Student: The target is uracil-DNA glycosylase, with this sequence: MLHISPRARLLIAGQAPGTKVHETGIPFNDASGDRLRTWLGMDRSLFYDTEKVAIVPMGLCYPGVLPKGGDRPPRPECAPLWRKRILEHLPNIRLTLLVGSYAQNYVLGKGGVFDRVMRFEEFLPTYFPLPHPSWRTGAWERRTPAFGATVLPALRHEVARALQD

The starting minibinder is: NPYEGLSPEEYIDAVSDLDDNMELVLILAQQMINNLESKGVSKEDIKKAKIIFKKAKKTGSKEELDKLFELYMEIIESN

The two are predicted to dock like this:
């Protein structure tokens, strides 16, 4: 389990960790995490630097694990607890990455993941919506060249701004 | 079945948000094919999608599922 520092300036809000990540205690220590770090232009050293980056899963109530180790969406009753913990422990966050539909819907209300991602400017400077970095997003990414050409450079710019001293 | 009756845009969103449970991924993929059938997409396109899905189901191949997801998006964009 990663420690959370009140000095962190970037928050990565995502789906509850899977069984393998749950067993290791290291979020995004998998292929999806590799893709996310590639999108961010960020190595593991910075990504896991708790003085700068907080990684907080949406389901802090630890929703049940699916048979065969799959992840489950966070239960609705966990969302208020998640928000309270964020407000109490992370007063210096300048940018929140909303990775996947669960984080986005909790914070922004019901809506389409990819539509929000392509309209990312509407949520700045506080939020940056992202699709989940799973292998399943690959087809969409290949068919949406503007994601790599426009969204990712903007993401890297906003992350750099959030982390600037 | 949480994937019945979704719009094409909702099916595409669901692809990104599934966990890595292959059983659930295959259920979603079947529903996407059913969606193509309900929209009156050409028989040739439906047949092509079904061939890819059958191979993915038989082999458990992520690569075949990736082909199916990309084909679905291509068909939806063309219609």
């Amino acid at each position: 389990m990663l420690h959370i520092s009140p000095r962190a300036r970037l928050l990565i809000a995502g789906q509850a960790p899977g069984t393998k990540v749950h067993e290791t205690g290291i979020p995004f220590n998998d292929a999806s995490g590799d893709r996310l770090r590639t999108w961010l232009g960020m190595d593991r050293s910075l990504f896991y630097d708790t003085e700068k980056v907080a990684i907080v899963p949406m389901g802090l109530c630890y929703p049940g694990v699916l048979p065969k180790g799959g992840d489950r969406p966070p239960r609705p009753e966990c969302a208020p607890l998640w928000r309270k913990r964020i407000l109490e422990h992370l007063p210096n966050i300048r940018l929140t990455l909303l990775v996947g539909s669960y984080a986005q819907n909790y914070v922004l209300g019901k809506g389409g993941v990819f539509d929000r991602v392509m309209r990312f400017e509407e949520f700045l400077p506080t939020y940056f919506p992202l699709p989940h970095p799973s292998w399943r997003t690959g087809a969409w990414e290949r068919r949406t060249p503007a994601f790599g050409a426009t969204v990712l450079p903007a993401l890297r710019h906003e992350v750099a701004r959030a982390l600037q001293d | 079945n949480p994937y019945e009756g979704l719009s094409p845009e909702e099916y595409i969103d669901a692809v990104s948000d599934l966990d890595d449970n292959m059983e659930l991924v295959l259920i979603l993929a079947q529903q996407m094919i059913n969606n193509l059938e309900s929209k009156g997409v050409s028989k040739e396109d439906i047949k092509k999608a079904k061939i890819i899905f059958k191979k993915a189901k038989k082999t458990g191949s992520k690569e075949e599922l990736d082909k199916l997801f990309e084909l679905y998006m291509e068909i939806i964009e063309s219609n």

All structures and binding effects here are computed predictions, not measurements.

What does Asp13Trp do to the binder?

Tutor: Asp13, in helix 1, touches target Gly112 and Val113 and hydrogen-bonds to the backbone of Val113 and Phe114. The swap reduces predicted binding. Tryptophan rests against target Ser101, Val113 and Phe114 but makes neither bond, so its packing probably cannot replace them.

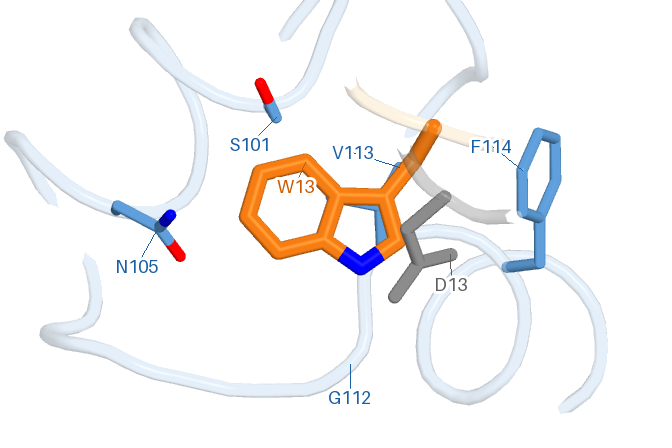
Asp13Trp near target Ser101, Val113 and Phe114, with the old side chain gray, the new one orange and target residues blue. Dashes in these pictures mark polar contacts in a single prediction; only those that persist from model to model count as bonds in the text.

Student: What about Lys62Leu?

Tutor: Binder Lys62, in helix 4, lies against target Trp135. With leucine, the modelled interaction gets much weaker. The Trp135 contact survives, but binder Asp13 loses its backbone bonds to the target, suggesting that the swap disturbs how the binder sits.

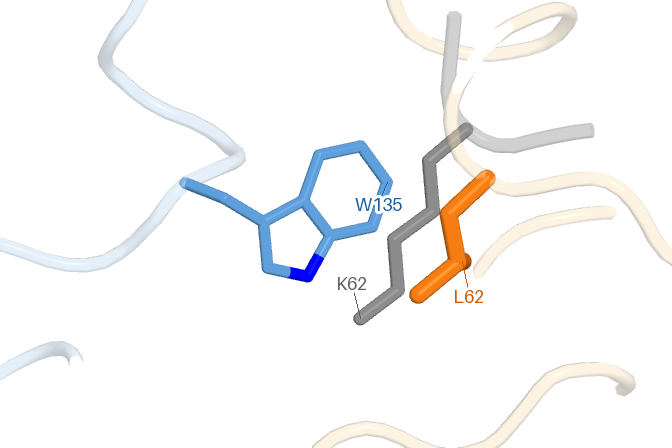
Lys62Leu beside target Trp135.

Student: And Leu18Phe?

Tutor: Leu18, in a binder loop, touches target Arg136 and hydrogen-bonds to it through its own backbone. Predicted binding is sharply reduced. Phenylalanine keeps the bond but leans on target Asp71, the binder shifts, and its Asp13 trades its usual partners for target Ser101. The ring may be too bulky for the original arrangement.

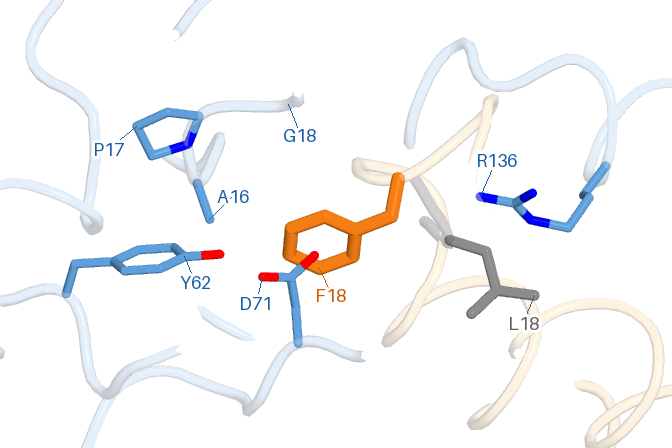
Leu18Phe near target Asp71 and Arg136, with the old binder laid onto the new pose.

Student: How does Asp13Ile fare?

Tutor: The template, our best design so far, is still the starting binder, with Asp13 bonded to the backbone of target Val113 and Phe114. The modelled interaction gets weaker. Isoleucine touches both residues but, like tryptophan, cannot accept hydrogen bonds from their backbone, which likely explains both results.

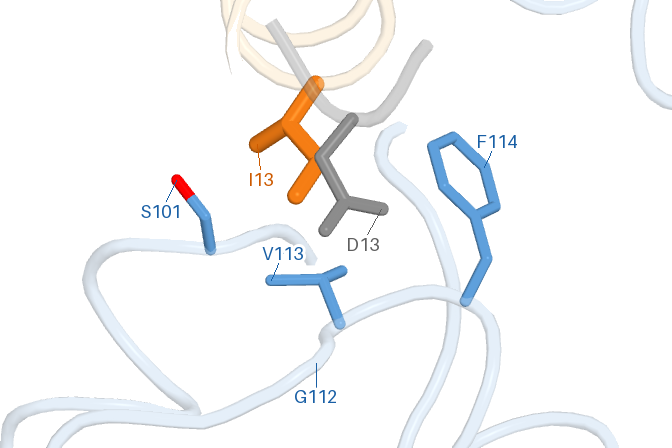
Asp13Ile beside target Gly112, Val113 and Phe114.

Student: What happens with Met73Lys?

Tutor: Met73, in binder helix 4, nestles against target Ala139, Trp140 and Arg143. Predicted binding is greatly reduced, and the binder can no longer be placed reliably. Putting a positive charge on a largely nonpolar patch, beside an arginine, is probably costly.

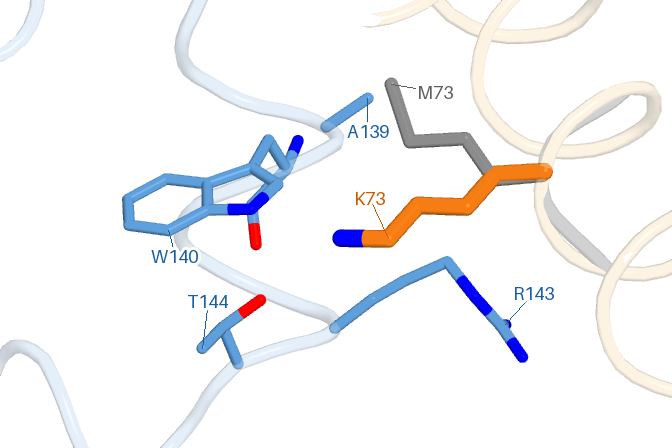
Met73Lys laid onto the earlier design's pose, near target Ala139, Trp140 and Arg143.

Student: And Val15Ile?

Tutor: Val15, in binder helix 1, touches target Arg136 and bonds to it through its own backbone. The modelled interaction gets stronger, so this becomes the template. Isoleucine keeps both contacts, and binder Val25 now reaches target Trp135. The extra carbon may make the local packing snugger.

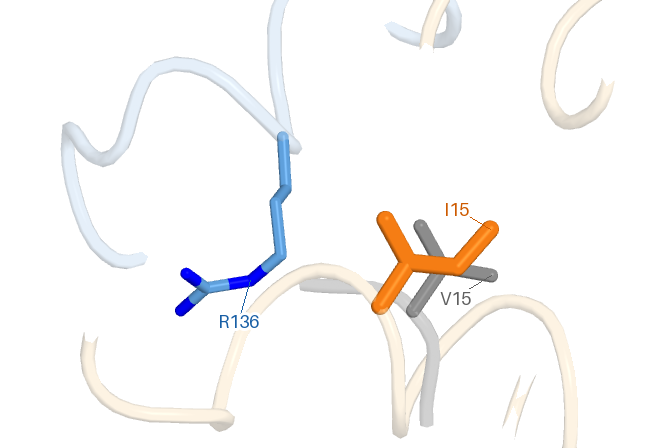
Val15Ile beside target Arg136.

Student: What does the round with Ser16Thr show?

Tutor: In the new template, binder Ser16 touches target Phe114 and hydrogen-bonds to the backbone of His132. Predicted binding is reduced. Threonine contacts target Phe114 and Thr137, and its backbone bonds to Ser134, but the His132 bond disappears. Binder Asp13 also loses a bond, and Leu18 stops resting on target Arg136. The added methyl group may crowd this part of helix 1.

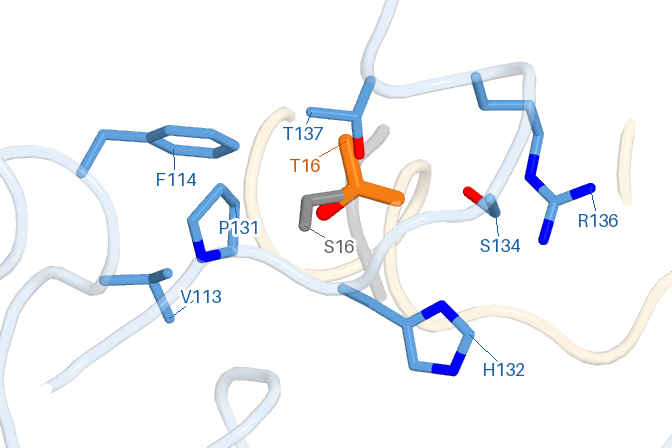
Ser16Thr among target Phe114, His132, Ser134 and Thr137.

Student: How about Glu77Gln?

Tutor: Glu77, in binder helix 4, forms a salt bridge with target Arg143. This swap weakens the modelled interaction. Glutamine still hydrogen-bonds to that arginine and is similar in size, so the negative charge seems to be what matters.

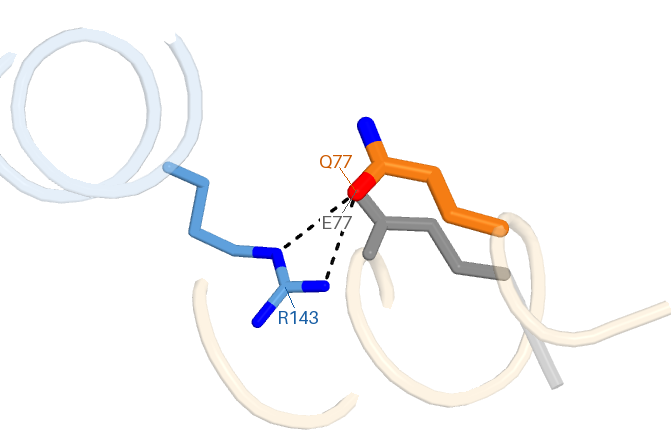
Glu77Gln beside target Arg143.

Student: And Phe69Gln?

Tutor: Phe69, also in binder helix 4, presses against target Trp135 and Arg136. Predicted binding drops steeply, leaving no dependable model of the complex. A smaller, polar side chain presumably cannot supply the ring's broad nonpolar surface.

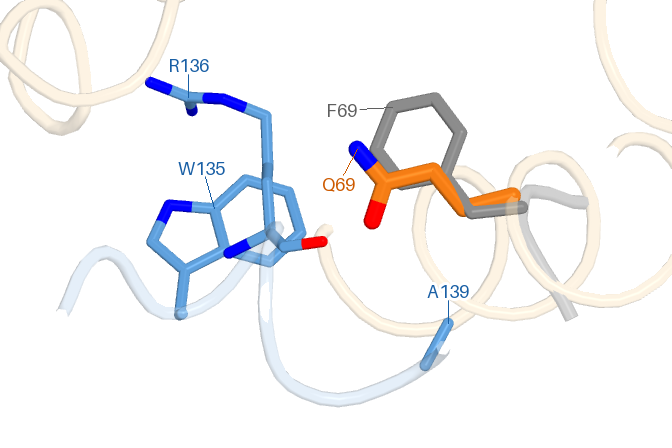
Phe69Gln near target Trp135, Arg136 and Ala139.

Student: What about Phe69Tyr?

Tutor: This adds a hydroxyl to the same ring, lying against target Trp135 and Arg136. The modelled interaction gets much weaker. Tyrosine touches both, but the binder moves, losing contacts made by its Ser16, Val25 and Glu74. Together with glutamine, this suggests that the site tolerates polar groups poorly, even on a ring.

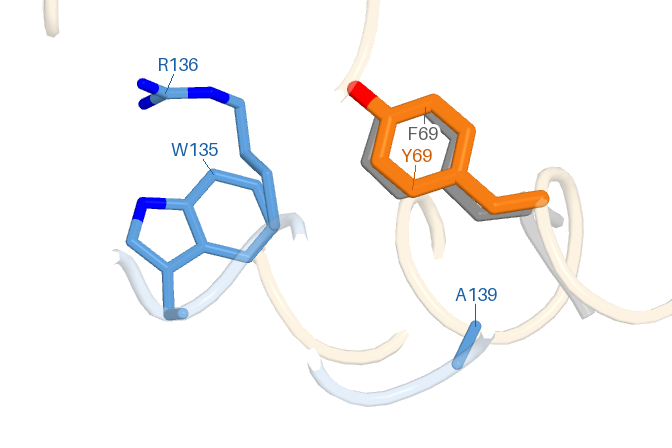
Phe69Tyr near target Trp135, Arg136 and Ala139.

Student: What comes of Lys62Gln?

Tutor: The template's Lys62 still lies on target Trp135. Predicted binding is reduced. Glutamine keeps that contact, while binder Val25 loses its own with Trp135. Since leucine and glutamine both remove the charge, a positive group near the aromatic ring may help, though the contacts do not establish this.

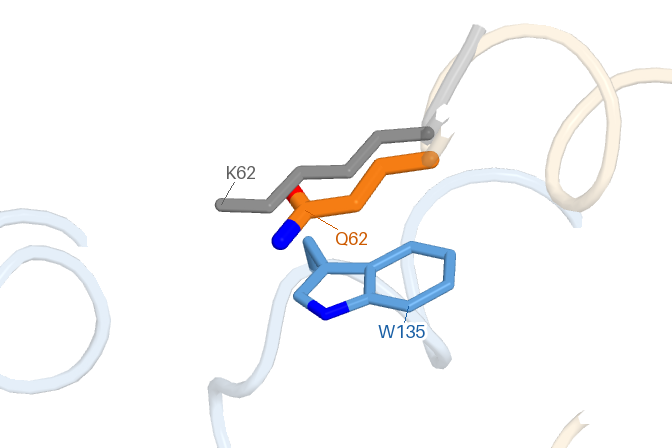
Lys62Gln beside target Trp135.

Student: And Ile12Asp?

Tutor: Ile12, in binder helix 1, sits against target Phe114. The modelled interaction becomes far weaker, and the binder's position is uncertain. Aspartate likely removes a hydrophobic contact while placing a charge against a nonpolar ring.

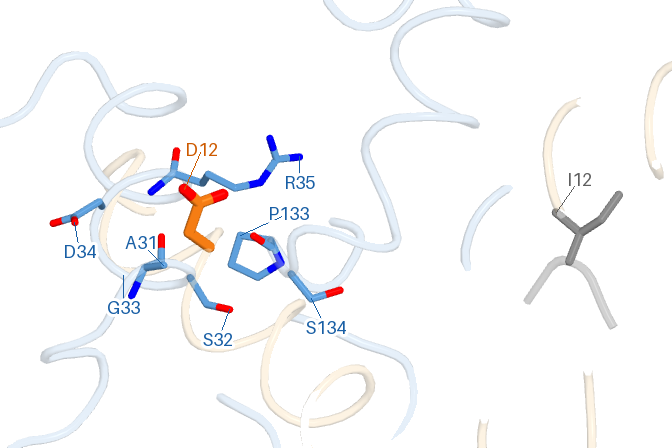
Ile12Asp laid onto the earlier design's pose, with target Ala31 through Arg35, Pro133 and Ser134 drawn.

Student: How does Ile12Phe do?

Tutor: Again the swap replaces the isoleucine touching target Phe114, and predicted binding is greatly reduced. The new ring still meets Phe114, and binder Ser16 and Asp17 gain contacts with target Ser134 and Gly100. However, binder Ser16, Val25 and Met73 lose theirs with target His132, Trp135 and Ala139, respectively. This position apparently needs the right shape as well as hydrophobicity.

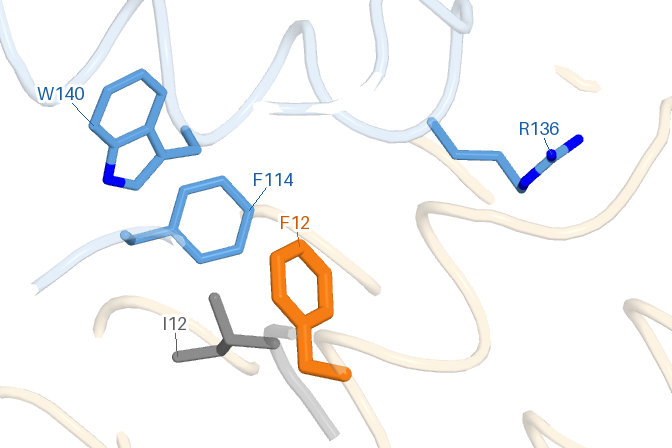
Ile12Phe near target Phe114, Arg136 and Trp140.

Student: What about the round with Leu65Ala?

Tutor: Leu65, in binder helix 4, touches target Trp135. Predicted binding is essentially unchanged, and the template keeps leucine. Alanine still reaches Trp135, binder Asp66 now does too, and the backbone of binder Ser16 bonds to target Arg136. These adjustments may offset the smaller side chain.

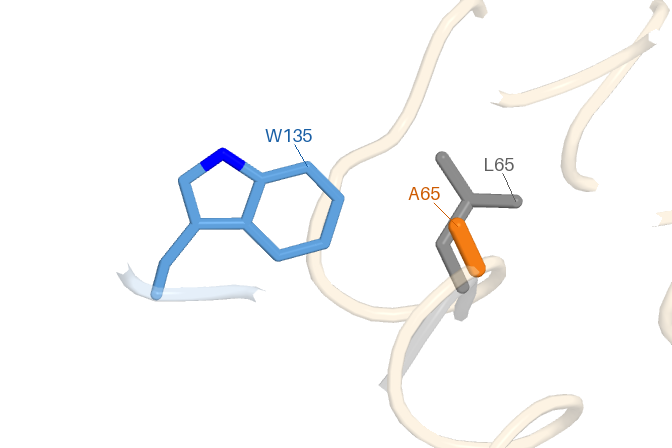
Leu65Ala beside target Trp135.

Student: And Val25Ile?

Tutor: Val25, in binder helix 2, touches target Trp135 in the template. Predicted binding is improved, and the swap is kept. Isoleucine rests against target Arg136 instead. Its extra carbon may fill space beside the arginine, although the change of partner alone does not explain the gain.

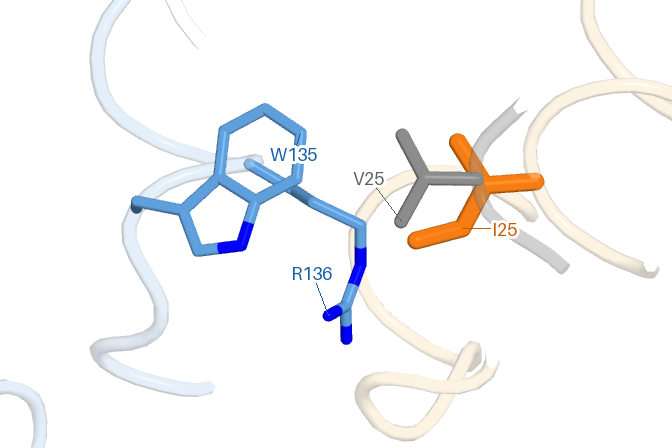
Val25Ile beside target Trp135 and Arg136.

Student: Which design comes out best overall?

Tutor: The one carrying Val15Ile and Val25Ile, which is predicted to bind better than the start: NPYEGLSPEEYIDAISDLDDNMELILILAQQMINNLESKGVSKEDIKKAKIIFKKAKKTGSKEELDKLFELYMEIIESN

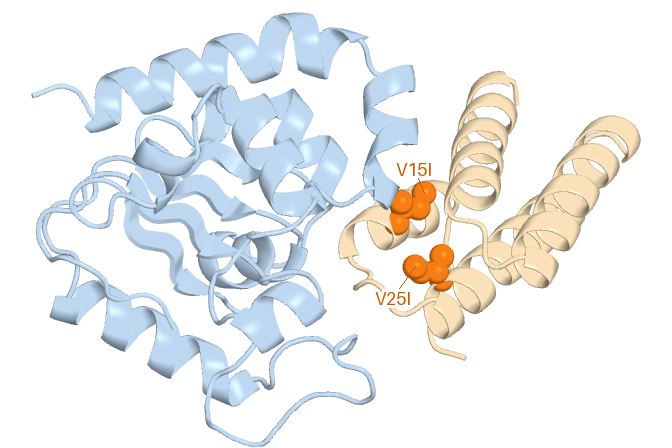
The whole final complex, with the target pale blue, the binder pale orange and the side chains from Val15Ile and Val25Ile as orange spheres.

Student: So what does this target want from a binder?

Tutor: The predictions favor closely fitted nonpolar side chains. These are binder Ile12 on target Phe114, Phe69 on target Trp135 and Arg136, and Met73 on target Ala139, Trp140 and Arg143. Target Arg136 is a hub, met by binder Ile15, Leu18 and Ile25 and by several backbone hydrogen bonds. Both predicted gains come from adding a single carbon there.

Around this core, the predictions favor particular polar residues on the binder: Asp13 and a small Ser16 to bond with the target's backbone, Glu77 to pair with target Arg143, and Lys62 beside target Trp135. Binder position 65 accepts either leucine or alanine.

They disfavor burying charge, as with aspartate at binder position 12 or lysine at 73, along with polar groups at 69, phenylalanine at 12 or 18, and trading Asp13's hydrogen bonds for nonpolar packing. A swap that keeps its own contact can still disrupt others, so each one needs judging across the whole interface.